# Editing a nanobody against a BrnT family toxin

The target is a BrnT family toxin from Betaproteobacteria.

Target sequence: MKYEFDPVKNASNIIKHGLSLEDAQWLEWETAYILEDTRKAYPERRYQALGLIEERLHMLVFCMPDSQTIRVISLRKANRREVKIYAENS

Starting nanobody, numbered sequentially along the chain: EVQLVESGGGLVQPGGSLRLSCAASGFNSFLYYMSWVRQAPGKGLEWIGRILLEIFITYNPSLKSLVTISRDNSKNTLYLQMNSLRAEDTATYYCARSKGGTYAYDYWGQGTTVTVSS

Predicted structure:
Amino acid sequence: MKYEFDPVKNASNIIKHGLSLEDAQWLEWETAYILEDTRKAYPERRYQALGLIEERLHMLVFCMPDSQTIRVISLRKANRREVKIYAENS
Amino acid sequence: EVQLVESGGGLVQPGGSLRLSCAASGFNSFLYYMSWVRQAPGKGLEWIGRILLEIFITYNPSLKSLVTISRDNSKNTLYLQMNSLRAEDTATYYCARSKGGTYAYDYWGQGTTVTVSS
Repeated sequence: MKYEFDPVKNASNIIKHGLSLEDAQWLEWETAYILEDTRKAYPERRYQALGLIEERLHMLVFCMPDSQTIRVISLRKANRREVKIYAENS
Repeated sequence: EVQLVESGGGLVQPGGSLRLSCAASGFNSFLYYMSWVRQAPGKGLEWIGRILLEIFITYNPSLKSLVTISRDNSKNTLYLQMNSLRAEDTATYYCARSKGGTYAYDYWGQGTTVTVSS
């Protein structure tokens, strides 16, 4: 499995959220809760993952260009509502 | 309404192969851990394996060489390919939806019966 990201989006994510998109590689997929991202009509299917990085819940937006690749779009710490959603589904 | 419907069971000779299907409806199974579980007559449940997306596939180590889990997301359907079947593989086979990454299942199918006769 491979992780990739757009360097421009990485720079934006660092400015906006203080996190490098590289950190998505540490997300615990085993316990993640995943939703399809239907907030907009994206050109590709996008997903939201609520998952732990170093015991802190994060929200990862990603897509899958192929079956072996996760393209990271954004990464931030989860908000209070998302923590509640995660707890209700784990 | 969430439903899981298994199919493809039946009678098969020892050494044979069989592919089971699990048709999901009422939710996008691609986004959930989905498991195959079997129960032989008079035995407890035995976990076979699970899949998340197309890439996070985990198998029971004792069954890993005998089974392959796959899916067709366009049909919201999972598959269990079983090869080199033996009498001890006679069981009812279920698919189940996990709560998160746990082995606590909130929805089950009705099961499909596989009989391996010598």

All structures and changes in binding described here come from computation, not experiment.

## Step 1. Gly100Pro

Proline replaces the binder's Gly100, a CDR3 residue that shares a backbone hydrogen bond with target Asn89. The variant is predicted to bind much more tightly than the starting design and becomes the reference, the design on which further edits are made and judged.

Proline gives up that bond and rests against target Tyr33. Binder Gly101 gains a backbone hydrogen bond with target Thr31, while binder Arg50 and Leu52 add packing against target Glu30 and Trp29, respectively. The ring probably stiffens the loop in a shape that suits this surface.

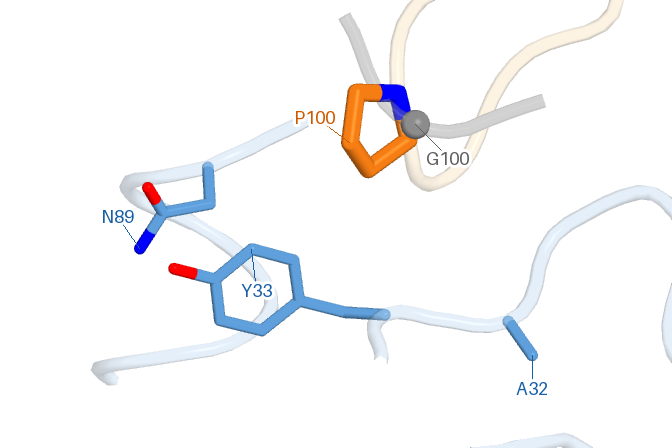
Gly100Pro, with the old residue in gray, the new one in orange, and target Ala32, Tyr33 and Asn89 in blue. Throughout, dashed lines are the polar contacts of just the one model drawn; a bond that most other predictions lack is treated as absent in the text.

## Step 2. Leu52Phe

Binder Leu52, in CDR2, lies against target Trp29 and Ile34. With phenylalanine there, the nanobody is predicted to bind much more weakly, and leucine stays.

No reliable model of the complex emerges. Both side chains are hydrophobic, so the likely difficulty is shape: a broad, rigid ring may not fit where leucine does.

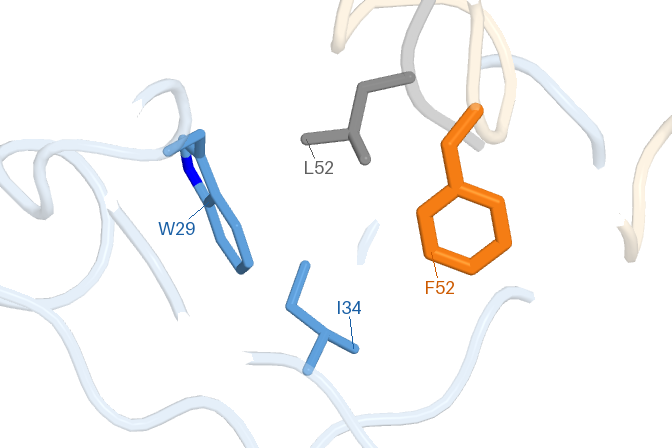
Leu52Phe beside target Trp29 and Ile34.

## Step 3. Phe30Leu + Ile55Val

Two binder side chains shrink. Phe30, in CDR1, touches target Tyr47 and Met64, while Ile55, in CDR2, touches target Met1, Met64, Ser67, Gln68 and Ile70. Predicted binding is about the same, so the reference stands.

Leu30 keeps both partners, Val55 loses only Met64, and binder Leu53 picks up target Trp29. The smaller hydrophobic residues seem to cover this patch adequately.

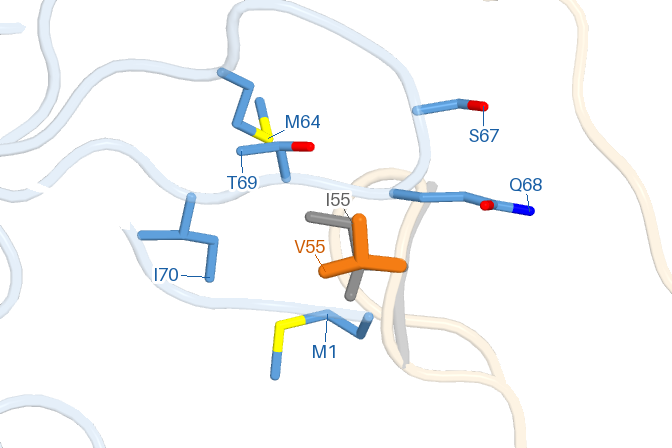
Ile55Val among target Met1, Met64 and Ser67 through Ile70.

## Step 4. Pro100Tyr

Tyrosine takes the place of binder Pro100, which contacts target Tyr33. This design is predicted to bind much more weakly and is set aside.

Its placement on the target is uncertain. Tyrosine removes proline's backbone restraint and adds considerable bulk, either of which could unsettle CDR3.

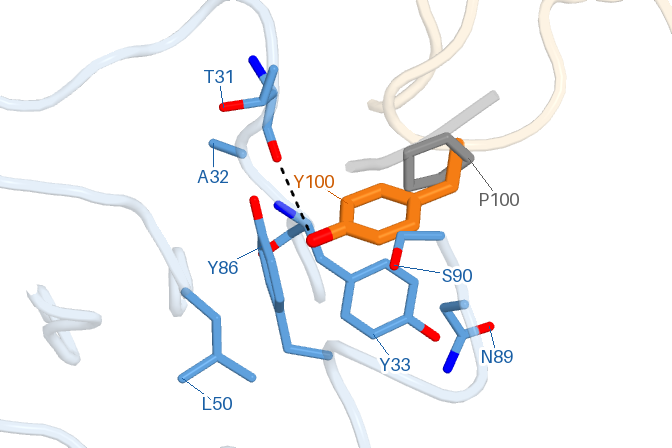
Pro100Tyr with target residues including Tyr33, Tyr86 and Asn89.

## Step 5. Pro100Glu

The same proline against target Tyr33 now becomes glutamate. The prediction is for much weaker binding, and proline is retained.

The new contacts cannot be assigned with confidence. A flexible, charged side chain is plausibly a poor substitute for a compact nonpolar ring beside an aromatic surface.

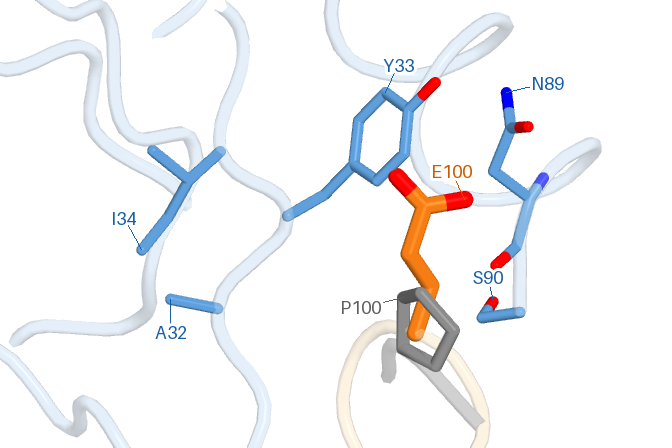
Pro100Glu, overlaid on the reference pose, near target Ala32, Tyr33, Ile34, Asn89 and Ser90.

## Step 6. Tyr33Glu

The binder's own Tyr33, in CDR1, leans on target Trp29 and Glu30. Changed to glutamate, it gives a design predicted to bind much more weakly, and the edit is dropped.

The model settles on no dependable arrangement. The edit probably costs aromatic packing while bringing a negative charge close to that of target Glu30.

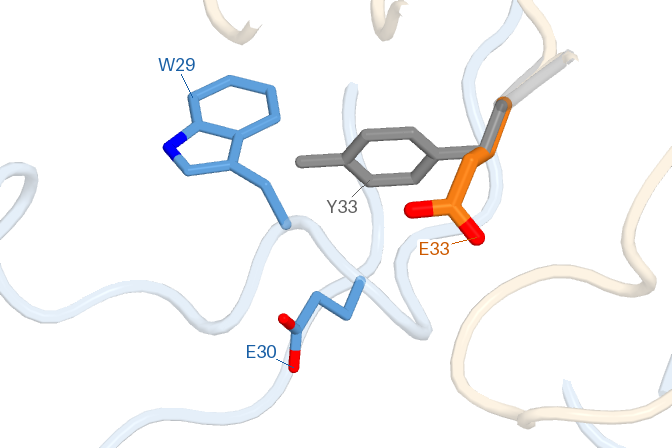
Binder Tyr33Glu, overlaid on the reference pose, with target Trp29 and Glu30.

## Step 7. Ile55Leu + Phe56Asp

These edits alter neighbors in CDR2. Ile55 touches target Met1, Met64, Ser67, Gln68 and Ile70, and Phe56 touches target Met1, Trp29 and Ile70. The variant is predicted to bind much more weakly, so neither edit is kept.

There is no trustworthy bound structure to inspect. Aspartate would be costly to bury among the phenylalanine's hydrophobic partners, but its effect cannot be separated from that of leucine.

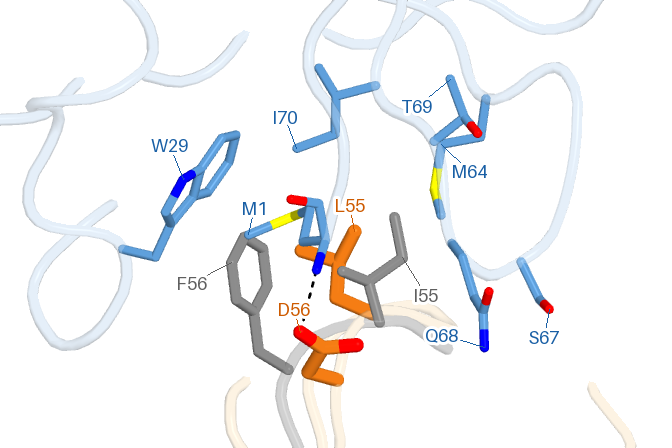
Ile55Leu + Phe56Asp with target residues including Met1, Trp29, Met64 and Ile70.

## Step 8. Ile55Gln + Lys99Ser

Glutamine replaces binder Ile55 in the patch around target Met1, Met64 and Ile70, and serine replaces CDR3 Lys99, which touches target Ser90. Much weaker binding is predicted, leaving the reference unchanged.

How this variant would sit is unclear. A polar amide may suit the partly hydrophobic patch poorly, and serine may fall short of Ser90. Either edit, or both, could be responsible.

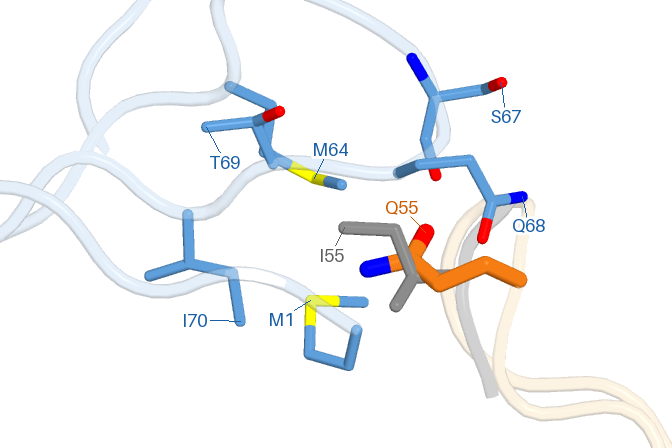
Ile55Gln among target Met1, Met64 and Ser67 through Ile70.

## Step 9. Tyr33Trp + Ile55Val

Binder Tyr33, against target Trp29 and Glu30, grows to tryptophan, while Ile55, against target Met1, Met64, Ser67, Gln68 and Ile70, shrinks to valine. The result is predicted to bind more tightly, and both edits enter the reference.

Trp33 keeps the packing and adds hydrogen bonding to the backbone of target Trp29 and Glu30. Val55 retains Met1, Met64 and Gln68. The indole, a broad ring system with an NH donor, offers a plausible explanation, although this step alone cannot divide the credit.

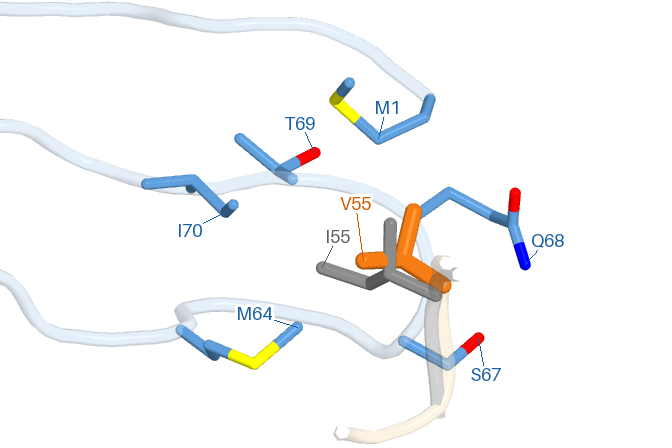
Ile55Val with target Met1, Met64 and Ser67 through Ile70.

## Step 10. Trp33Ala

Alanine strips binder Trp33 of the ring that packs and hydrogen-bonds at target Trp29 and Glu30. The nanobody is now predicted to bind much more weakly, so tryptophan remains.

Ala33 makes no lasting contact, and binder Tyr103 loses target Glu30, although binder Leu53 gains target Trp29. A methyl group is apparently too small to reach this target loop.

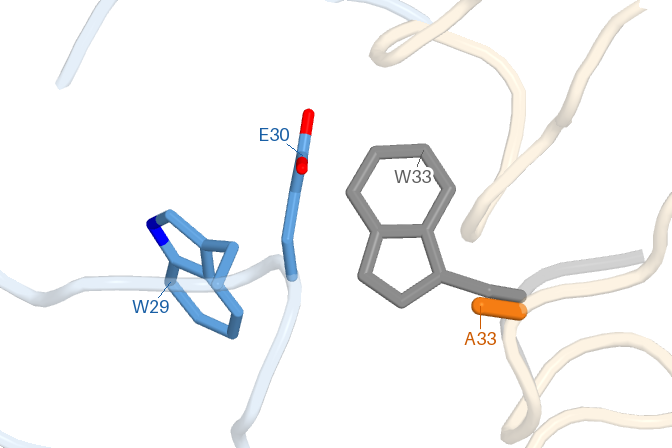
Trp33Ala beside target Trp29 and Glu30.

## Step 11. Tyr103Gly

Glycine removes the side chain of binder Tyr103, a CDR3 residue lying against target Glu30 and Thr31. This variant is predicted to bind much more tightly and becomes the reference.

Gly103 has no persistent contact with the target. Binder Pro100 gains packing against target Asn89, while binder Thr102 loses target Ser90. These contacts do not readily explain so large a gain. Perhaps tyrosine crowds the interface, or glycine allows a more favorable loop conformation.

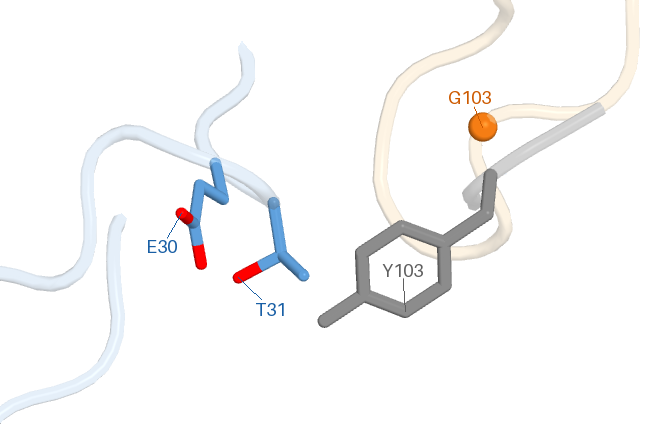
Tyr103Gly beside target Glu30 and Thr31.

## Step 12. Val55Ile

Binder Val55, touching target Met1, Met64 and Gln68, reverts to isoleucine. The design is predicted to bind about as tightly as the reference, which keeps valine.

Isoleucine contacts both methionines and exchanges Gln68 for target Ser67 and Ile70. The site seems to accept either β-branched residue, which points toward tryptophan as the source of the gain in step 9.

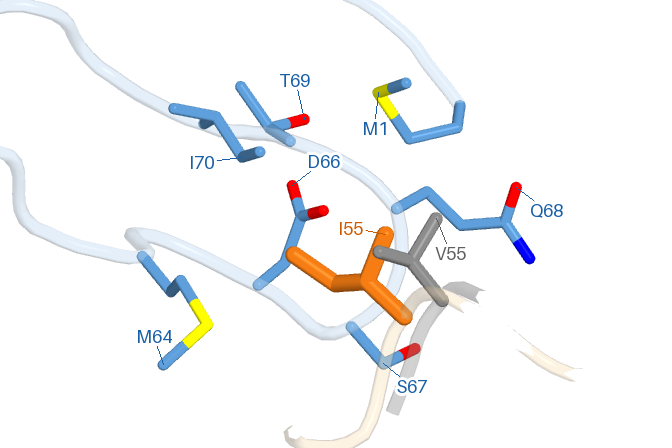
Val55Ile among target Met1, Met64 and Asp66 through Ile70.

## Step 13. Glu54Asp

Aspartate shortens binder Glu54, a CDR2 residue in contact with target Ser67. Predicted binding hardly changes, and the edit is not carried forward.

Asp54 only grazes Ser67, while binder Val55 picks up that serine and binder Leu53 reaches target Trp29. The glutamate contact may be minor, or its neighbors may compensate.

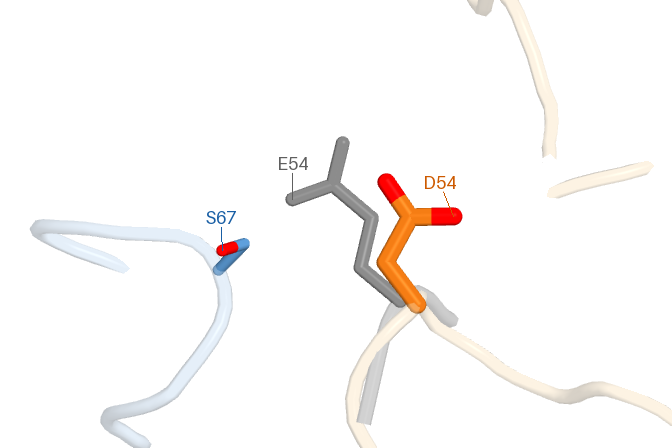
Glu54Asp beside target Ser67.

## Step 14. Leu53Ile + Gly101His

Binder Leu53 sits against target Phe62 and Met64, and binder Gly101 shares a backbone hydrogen bond with target Thr31. With isoleucine and histidine in their places, the design is predicted to bind much more weakly, and both edits are discarded.

Ile53 loses Phe62. His101 keeps the backbone bond, touches target Tyr86 and Ser90, and hydrogen-bonds to Ser90, which binder Thr102 also reaches. However, binder Lys99 loses its hydrogen bond to the Ser90 backbone, Pro100 loses target Asn89, and Val55 loses target Met64. Altered branching at 53, added bulk at 101, or both may disturb more than the new contacts repay.

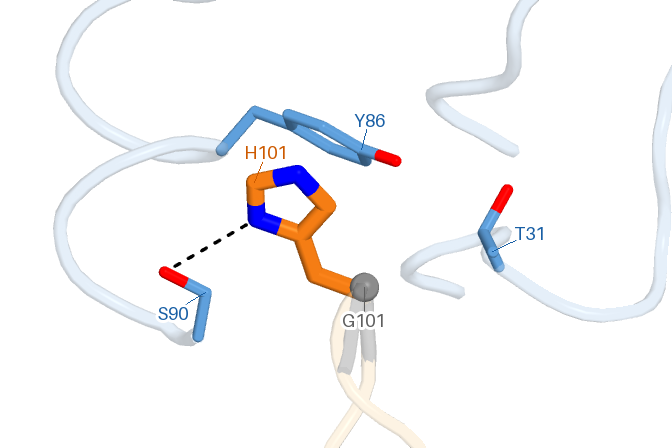
Gly101His with target Thr31, Tyr86 and Ser90.

## Step 15. Tyr32Phe

This edit removes the hydroxyl from binder Tyr32, a CDR1 residue that just brushes target Tyr33. Binding is predicted to be essentially unchanged, and the reference stands.

Phe32 has no stable target partner, suggesting that the hydroxyl contributes little at this edge of the interface.

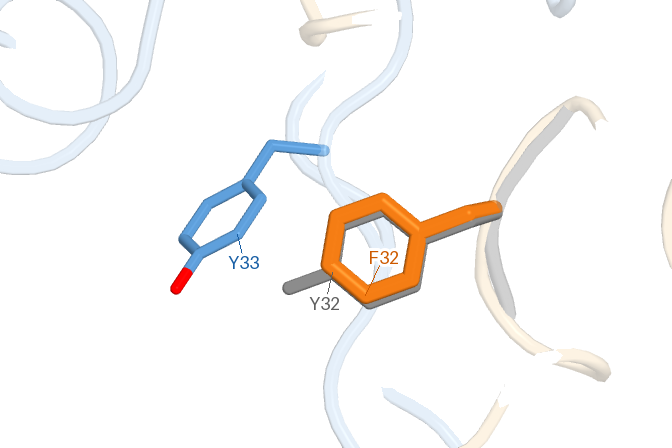
Binder Tyr32Phe near target Tyr33.

## Step 16. Trp33Tyr + Val55Ile

Two binder positions return to their starting residues. Trp33 packs and hydrogen-bonds at target Trp29 and Glu30, and Val55 touches target Met1, Met64 and Gln68. The variant is predicted to bind more weakly and is not adopted.

Tyr33 retains only packing against Glu30, while Ile55 touches target Met1, Met64 and Ile70. Since Val55Ile alone makes little difference in step 12, the loss most likely comes from removing the indole.

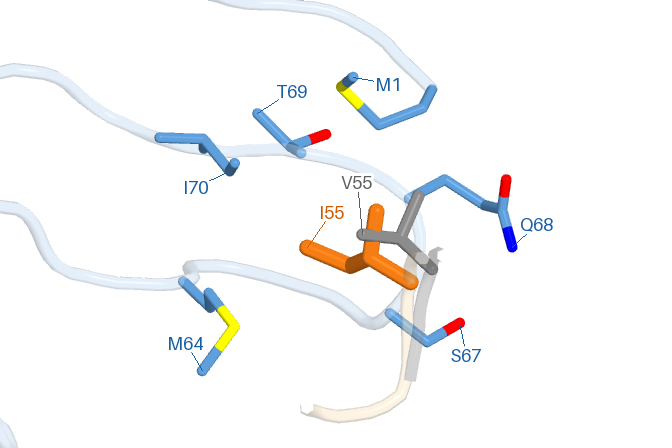
Val55Ile with target Met1, Met64 and Ser67 through Ile70.

## The resulting design

The best design is the reference from step 11, carrying Tyr33Trp + Ile55Val + Gly100Pro + Tyr103Gly. It is predicted to bind much more tightly than the starting nanobody, and its interface is modelled with confidence.

Final sequence: EVQLVESGGGLVQPGGSLRLSCAASGFNSFLYWMSWVRQAPGKGLEWIGRILLEVFITYNPSLKSLVTISRDNSKNTLYLQMNSLRAEDTATYYCARSKPGTGAYDYWGQGTTVTVSS

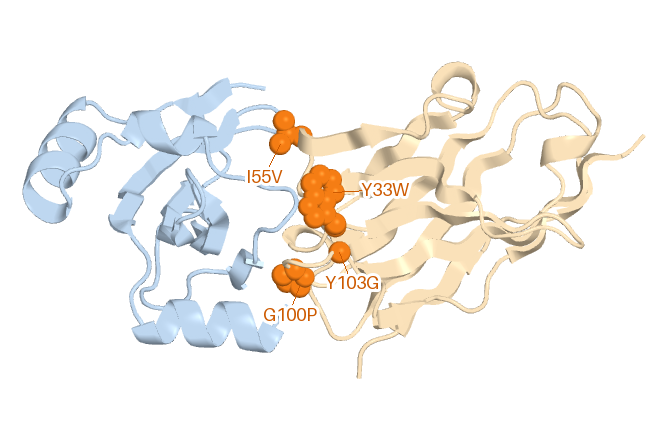
The whole final complex, with the target in pale blue, the binder in pale orange, and side chains that differ from the start as orange spheres.

## What this target wants from a binder

The predictions favor a large aromatic residue at binder position 33, preferably tryptophan, which both covers target Trp29 and Glu30 and hydrogen-bonds to their backbone. Tyrosine does less well, and alanine and glutamate do poorly. Binder Arg50 forms a modelled salt bridge with Glu30, though no edit tests it.

Hydrophobic binder residues at 30, 31, 52, 53, 55 and 56 cover a surface that includes target Met1, Trp29, Ile34, Tyr47, Phe62, Met64 and Ile70. Shape appears to matter here: leucine is favored over phenylalanine at 52, whereas valine and isoleucine serve equally at 55. Isoleucine at 53, leucine or glutamine at 55 and aspartate at 56 deserve caution, although each appears only in an unfavorable pair of edits.

In CDR3, the predictions favor proline at 100, against target Tyr33 and Asn89, and glycine over tyrosine at 103. Tyrosine and glutamate at 100 are strongly disfavored. Binder Lys99 and Gly101 supply modelled hydrogen bonds to the target backbone and seem worth preserving. In this loop, predicted binding appears to depend more on a well-fitting shape than on added side-chain contact.